The target, a PAAR domain-containing protein from Pseudomonadota (possibly a single domain of it): MATRYYITLGASTTAGGTVTSASSLLALDGVKVALEGDQVSCPVCGTTGIIGLDGPRLPARHDGRQYALDGDLCLCRCDPPPRLVAVQHLCGQ

The starting binder, a nanobody of 114 residues: QVQLVESGGGLVQVGGSLRLSCVVSGSVSSSNILGWYRQAPGKRREMVADIFFDGRTDYAGSVKGRFTISRDNAKKTSYLQMNNVKPEDTGVYYCRLISTESYWGQGTQVTVSS

In silico complex, binder last:
């Protein structure tokens, strides 16, 4: 079974964007894990995007928001939306 | 299949108001952006307004203060309230849903007349 790793603050997107907020209480080596709805910059379209979910995941939530995983969306004006890229490969679901 | 259907377009006089609706059918992630774009004849399609699933909005400068985007997640509908319309607002208005991919409606014509 393939692990989908957590997305942390500062992670990249496939379009060169960056995860700029991480609202969970979970940290990996001092870096917080992001949630659905956290902010992501996008240099291609110039939009401040937000994390959208794609694909199955465990039901764990913080404040009603699920944890962001590798391959989740940068919801911005790009077509198609860029994908989040995990920068750590030790913890996931 | 995901489909977007716009309604509410038509003829409106300069300074008047019009409300557009976009109904989304089909299965999509709740994490999405609903938007309105417009295209005048001979011009490129341009963004008018976006509303994120958390309620954040963004507007083109040319419509800010005059247009308001909103969404009703229970009805899977976005709305564009167009107030104080101007001749340059004439065009075909398209609903857009940004999810795993972009989906577009077929458009509704808005014509501003004096």

The site combined strand residues of the target, among them Thr48, Ile50 and Leu75, with loop residues such as Glu36 and the stretch from Cys76 to Asp79. In the starting complex, the nanobody's Ile33, Phe52 and Phe53 lay against the nonpolar patch formed by target Ile50 and Leu75. Its Met47, Asp50, Asp58 and Arg96 gathered around target Arg77, while its Arg56 hydrogen-bonded to the backbone of target Thr48. Residues are numbered sequentially along each chain, not by an antibody scheme.

All structures and effects described here were computed by comparing predicted complexes, and none was measured. Each mutant was made from the best design so far, called the reference, and judged against it.

The first mutant changed serine 29 to tyrosine, isoleucine 33 to lysine, aspartate 50 to serine and isoleucine 98 to valine. Ile33 had rested on target Leu75 and Cys76, and Asp50 had formed a salt bridge with target Arg77, whereas Ser29 and Ile98 only grazed the surface. Predicted affinity decreased sharply, and the binder could not be placed reliably. A new charge on a nonpolar patch and a missing ion pair were both plausible causes, but they could not be separated.

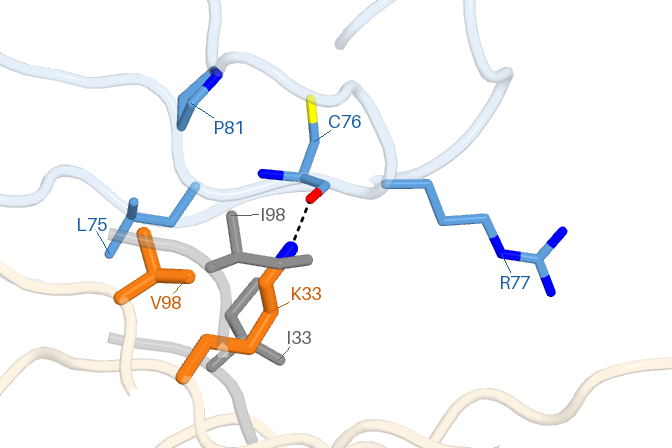
Isoleucine 33 to lysine and isoleucine 98 to valine near target Leu75, Cys76, Arg77 and Pro81, with old side chains gray, new ones orange and target residues blue. Each close-up shows one of several predicted models, with close polar atoms joined by dashes; the text counts only contacts that most of the models share.

Aspartate 50 to glutamine altered only the CDR2 residue paired with target Arg77. The mutant scored below the reference. Gln50 hardly reached the arginine, although binder Ile98 now leaned on target Pro81. A neutral amide can form hydrogen bonds but cannot balance a positive charge, which probably explained the loss.

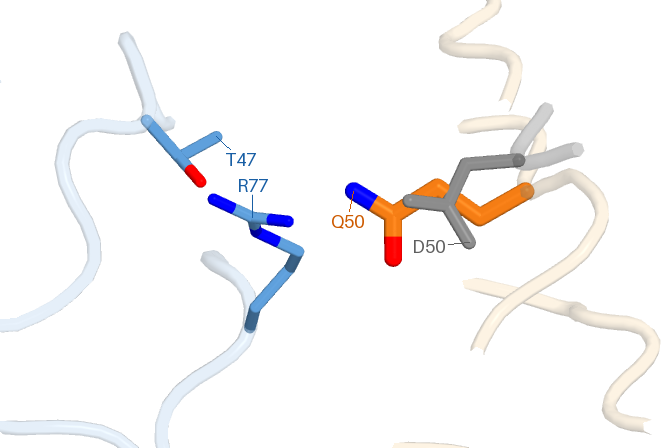
Aspartate 50 to glutamine, with target Thr47 and Arg77.

Serine 31 to isoleucine, arginine 56 to glutamine, aspartate 58 to tryptophan and arginine 96 to methionine were combined. Ser31 had hydrogen-bonded to target Glu36, Asp58 had paired with target Arg77, and the arginines had bonded to the target backbone at Thr48 and Arg77. The set was expected to reduce affinity greatly, and no dependable binding arrangement emerged. Removing so many polar anchors together probably left little to orient the binder.

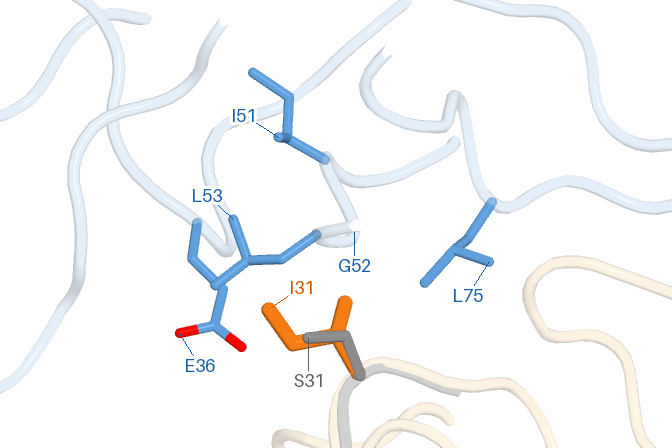
Serine 31 to isoleucine, laid onto the earlier pose, with target Glu36, Ile51, Gly52, Leu53 and Leu75.

Isoleucine 98 to glutamine replaced a CDR3 side chain in light contact with target Leu75, Cys76, Arg77 and Pro81. Predicted affinity decreased. Gln98 bonded to the target backbone at Cys76 and Cys78 and rested on Pro81, and binder Ser102 gained a bond to target Asp79. However, binder Arg96 lost its bond to the backbone of target Arg77. The new bonds apparently did not repay that loss and the cost of stripping water from an amide.

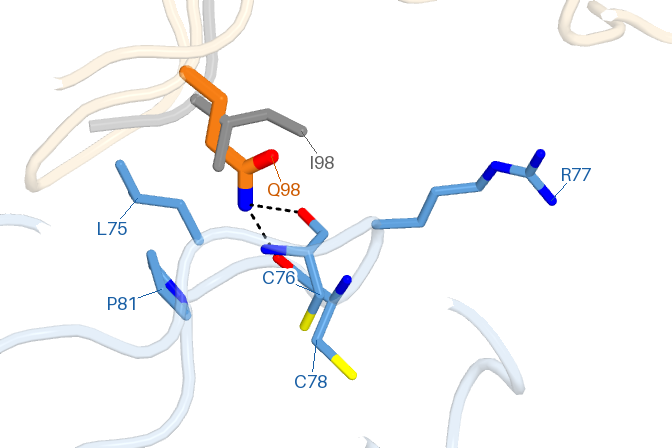
Isoleucine 98 to glutamine, with target Leu75 through Cys78 and Pro81.

Serine 102 to threonine added a methyl group to a CDR3 residue that brushed target Asp79. This mutant also scored below the reference. Thr102 both hydrogen-bonded to the aspartate and pressed against it, so the contacts did not account for the result.

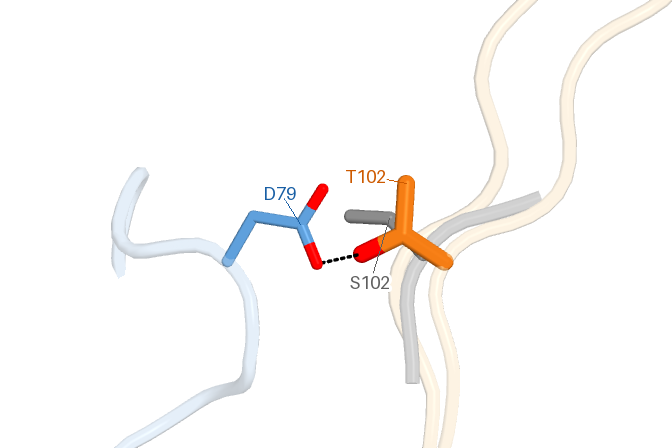
Serine 102 to threonine, with target Asp79.

In CDR1, asparagine 32 to tyrosine enlarged a residue that just reached target Leu75. Predicted affinity fell steeply. Tyr32 made no lasting contact with the target, and so small a change in contacts suggested an indirect cause, perhaps a disturbed loop conformation.

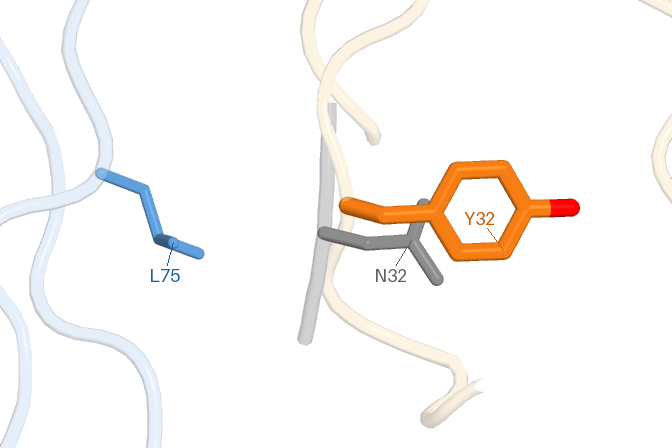
Asparagine 32 to tyrosine, with target Leu75.

Serine 99 to isoleucine put a nonpolar group where the serine had skimmed target Leu73, Leu75 and Pro81. The substitution was expected to reduce affinity. Ile99 touched the same residues just as lightly, so the added bulk bought no real packing, though why it should cost anything was unclear.

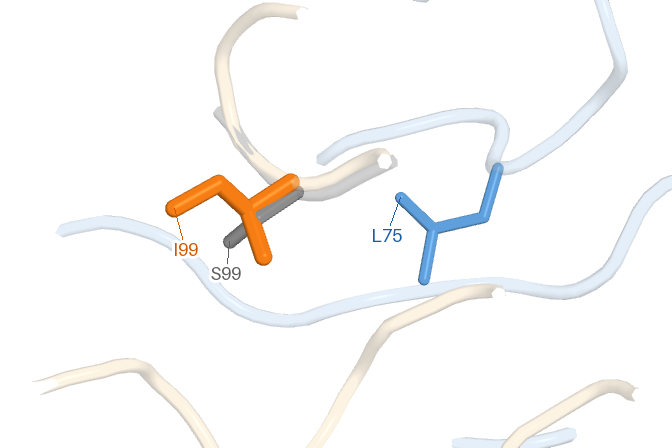
Serine 99 to isoleucine, with target Leu75.

Arginine 96 to tyrosine exchanged the CDR3 residue that hydrogen-bonded to the backbone of target Arg77. The mutant scored below the reference. Tyr96 lost the bond and kept only a faint contact. A long, flexible arginine can deliver a hydrogen-bond donor to a backbone carbonyl, a reach that the rigid ring probably could not reproduce.

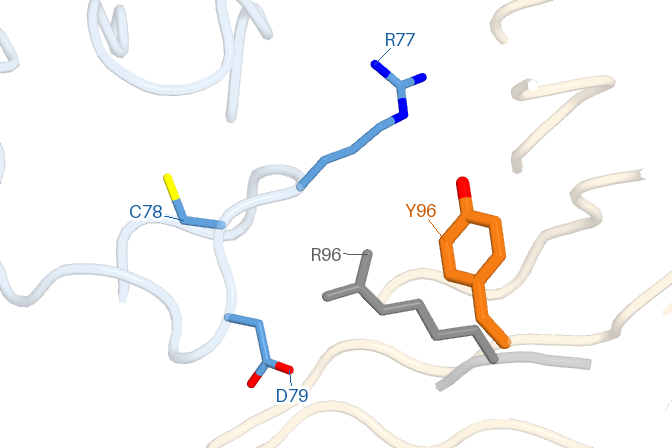
Arginine 96 to tyrosine, with target Arg77, Cys78 and Asp79.

Isoleucine 33 to histidine changed the CDR1 side chain lying on target Leu75 and Cys76. Predicted affinity decreased greatly. His33 bonded to the backbone of target Cys76, but the packing at this position vanished, and binder Phe53 also left target Leu75. A polar ring seemed a poor replacement for an aliphatic group within this nonpolar cluster.

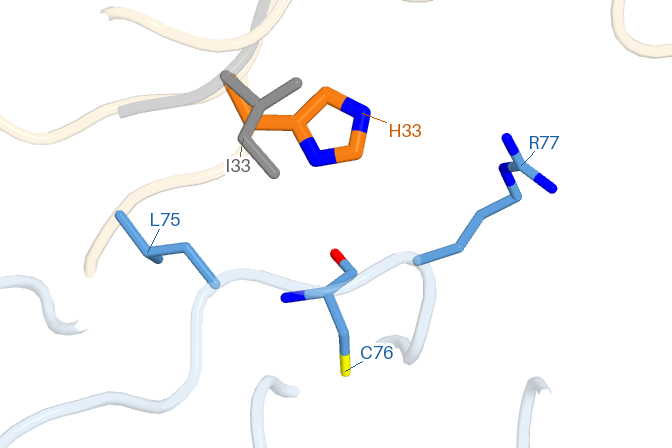
Isoleucine 33 to histidine, with target Leu75, Cys76 and Arg77.

Another mutant joined isoleucine 33 to valine, isoleucine 98 to glutamine, glutamate 101 to serine and serine 102 to threonine. Ile33 had covered target Leu75 and Cys76, while the other three lightly touched the region from Leu75 to Pro81. The combination scored below the reference. Val33 retained only target Leu75, Ser101 made no steady contact, and Gln98 and Thr102 repeated their earlier hydrogen bonds. Those last two had each been unfavorable alone, so valine could not be singled out.

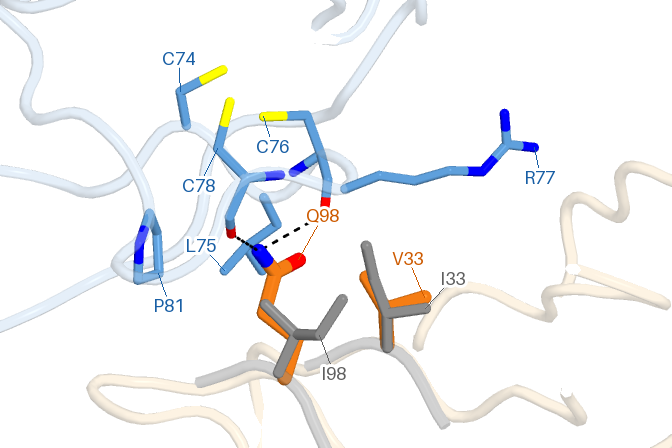
Isoleucine 98 to glutamine and isoleucine 33 to valine, with target Cys74 through Cys78 and Pro81.

Serine 29 to asparagine came together with serine 99 to threonine, threonine 100 to alanine and serine 102 to aspartate. Thr100 had rested on target Asp54, and the serines had grazed target Leu53, Leu75 and Asp79, among others. Predicted affinity increased, and this mutant became the reference.

Asn29 hydrogen-bonded to target Glu36, Thr99 and Ala100 made only light contacts, and Asp102 sat near the like charge of target Asp79. Elsewhere, binder Ile33 traded target Cys76 for Ile50, binder Phe53 moved from target Glu36 and Leu75 to Gly37, and binder Ile98 settled on target Leu75. The new bond and the repacking may both have helped, but no single substitution could be credited.

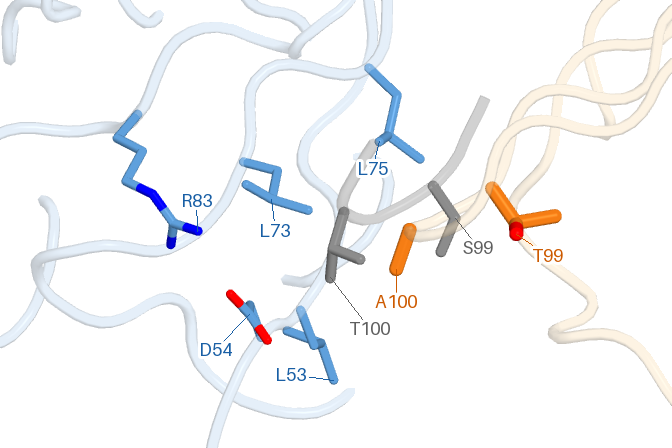
Threonine 100 to alanine and serine 99 to threonine, with target Leu53, Asp54, Leu73, Leu75 and Arg83.

Aspartate 50 to glutamine was tried again in this background, where the aspartate still paired with target Arg77. The mutant scored far below the reference and yielded no trustworthy pose. The salt bridge thus appeared important in both settings.

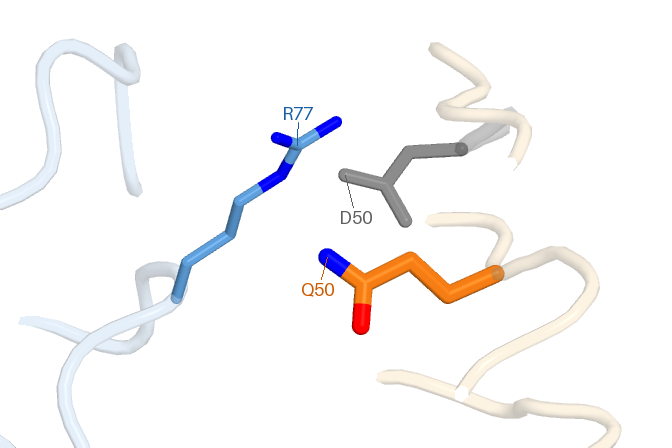
Aspartate 50 to glutamine in the new reference, with target Arg77.

Aspartate 54 to asparagine neutralized a CDR2 residue that had no steady contact with the target. The substitution was expected to enhance affinity and was carried forward. The pose shifted, and Asn54 lay against target Ile50, which binder Ile33 released. Binder Asn29 and Ser31 left target Glu36 and bonded to the backbone of target Leu53. An amide is easier to place against a hydrocarbon side chain than a carboxylate, which may have allowed the closer approach.

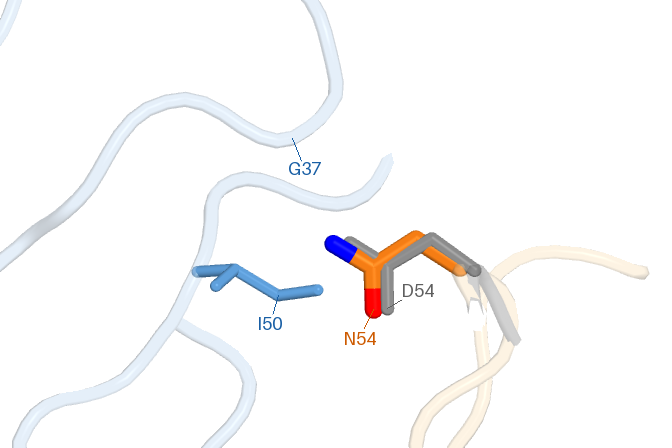
Aspartate 54 to asparagine, with the old binder laid onto the new pose beside target Gly37 and Ile50.

Serine 31 to tyrosine replaced a CDR1 residue that now touched target Gly52 and bonded to the backbone of target Leu53. The mutant scored above the reference and took its place. The pose moved again, with Tyr31 spread over target Glu36, Gly37 and Arg65. Binder Asn29 returned to target Glu36, Ile33 exchanged target Cys76 for Ile50, and Phe53 exchanged target Leu75 for Gly37. Glycine leaves room for a flat ring, and the broader contact probably outweighed the lost backbone bonds.

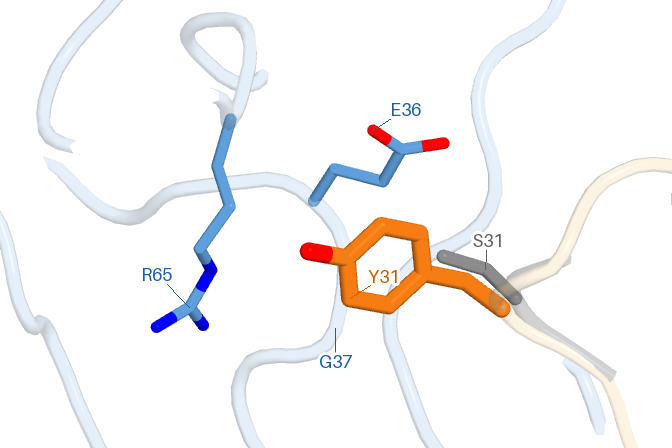
Serine 31 to tyrosine, with the old binder laid onto the new pose beside target Glu36, Gly37 and Arg65.

Asparagine 32 to glutamate introduced a charge at a position that now brushed target Ile50. Predicted affinity decreased. Glu32 kept the same marginal contact, which explained little. As with tyrosine earlier, the asparagine may have mattered more to its own loop than to the target.

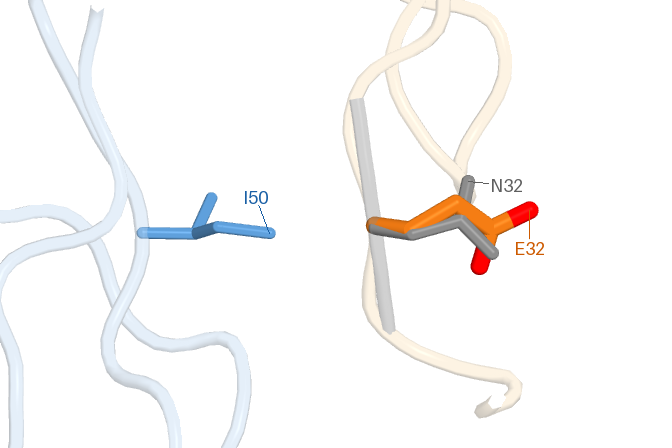
Asparagine 32 to glutamate, with target Ile50.

Isoleucine 98 to valine shortened the side chain resting on target Leu75. This was expected to reduce affinity. Val98 still lay on the leucine, but with one carbon fewer it presumably filled the space less well.

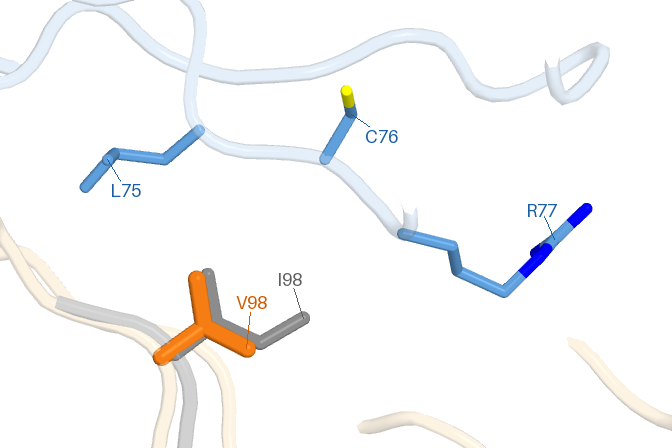
Isoleucine 98 to valine, with target Leu75, Cys76 and Arg77.

Aspartate 102 to threonine removed the negative charge close to target Asp79. Predicted affinity was essentially unchanged, and the reference kept its aspartate. Thr102 only grazed the target residue, suggesting that the repulsion had been weak, perhaps because water screened it.

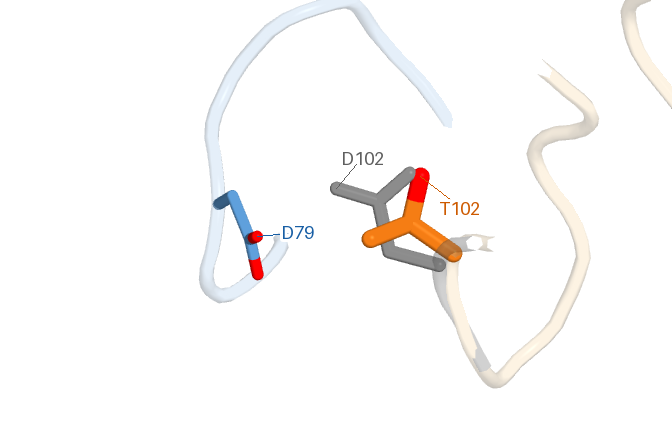
Aspartate 102 to threonine, with target Asp79.

A further mutant combined asparagine 29 to histidine, arginine 96 to valine, isoleucine 98 to valine and aspartate 102 to tryptophan. The original residues had respectively bonded to target Glu36, held target Arg77, rested on target Leu75 and sat near target Asp79. It scored far below the reference.

In a shifted pose, Trp102 covered target Arg77 through Asp79, His29 lay on target Leu53, and binder Asp58 paired with target Arg77. Yet Val96 lost steady contact, Val98 loosened, and binder Tyr31, Ile33 and Met47 released target Arg65, Ile50 and Arg77, respectively. The gains apparently could not replace the established anchors.

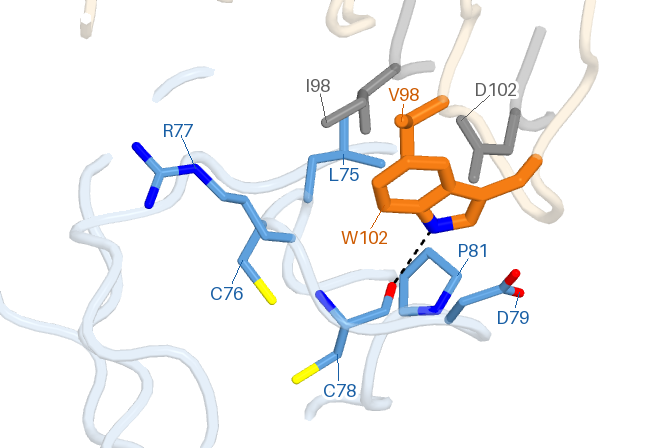
Aspartate 102 to tryptophan and isoleucine 98 to valine, with target Leu75 through Asp79 and Pro81.

The best design overall was the reference obtained with serine 31 to tyrosine, which also carried Asn29, Asn54, Thr99, Ala100 and Asp102. It scored far above the starting nanobody, and its interface was predicted with confidence.

Its sequence: QVQLVESGGGLVQVGGSLRLSCVVSGSVNSYNILGWYRQAPGKRREMVADIFFNGRTDYAGSVKGRFTISRDNAKKTSYLQMNNVKPEDTGVYYCRLITAEDYWGQGTQVTVSS

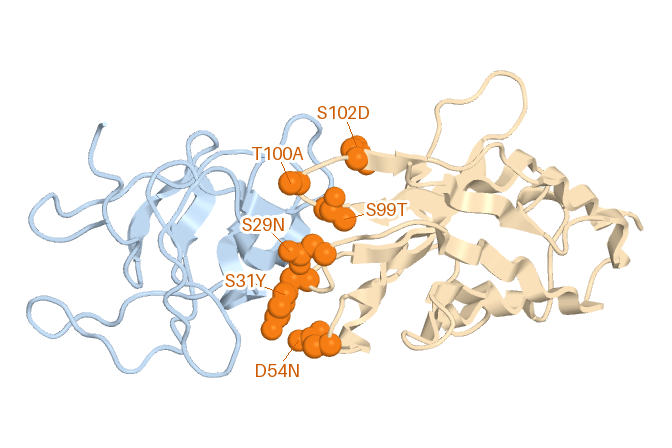
The final complex, with the target pale blue, the binder pale orange and side chains that differ from the start as orange spheres.

The predictions favored a binder that held target Arg77 with a carboxylate at position 50 and an arginine at 96 reaching its backbone, with Met47 alongside. On target Ile50 and Leu75 they favored nonpolar cover, with isoleucine at binder positions 33 and 98. Binder Phe52, Phe53 and Arg56 also stayed in the interface, though none was tested alone. Near target Glu36, Gly37 and Arg65, an aromatic ring at binder position 31 was preferred, accompanied by a hydrogen-bonding Asn29. Neutral asparagines were favored at binder positions 32 and 54, while 102 accepted aspartate or threonine in the best design.

The predictions argued against neutralizing binder Asp50, replacing Arg96 or Asn32, shortening Ile98, or putting polar groups at 33 and 98, even when these formed new hydrogen bonds.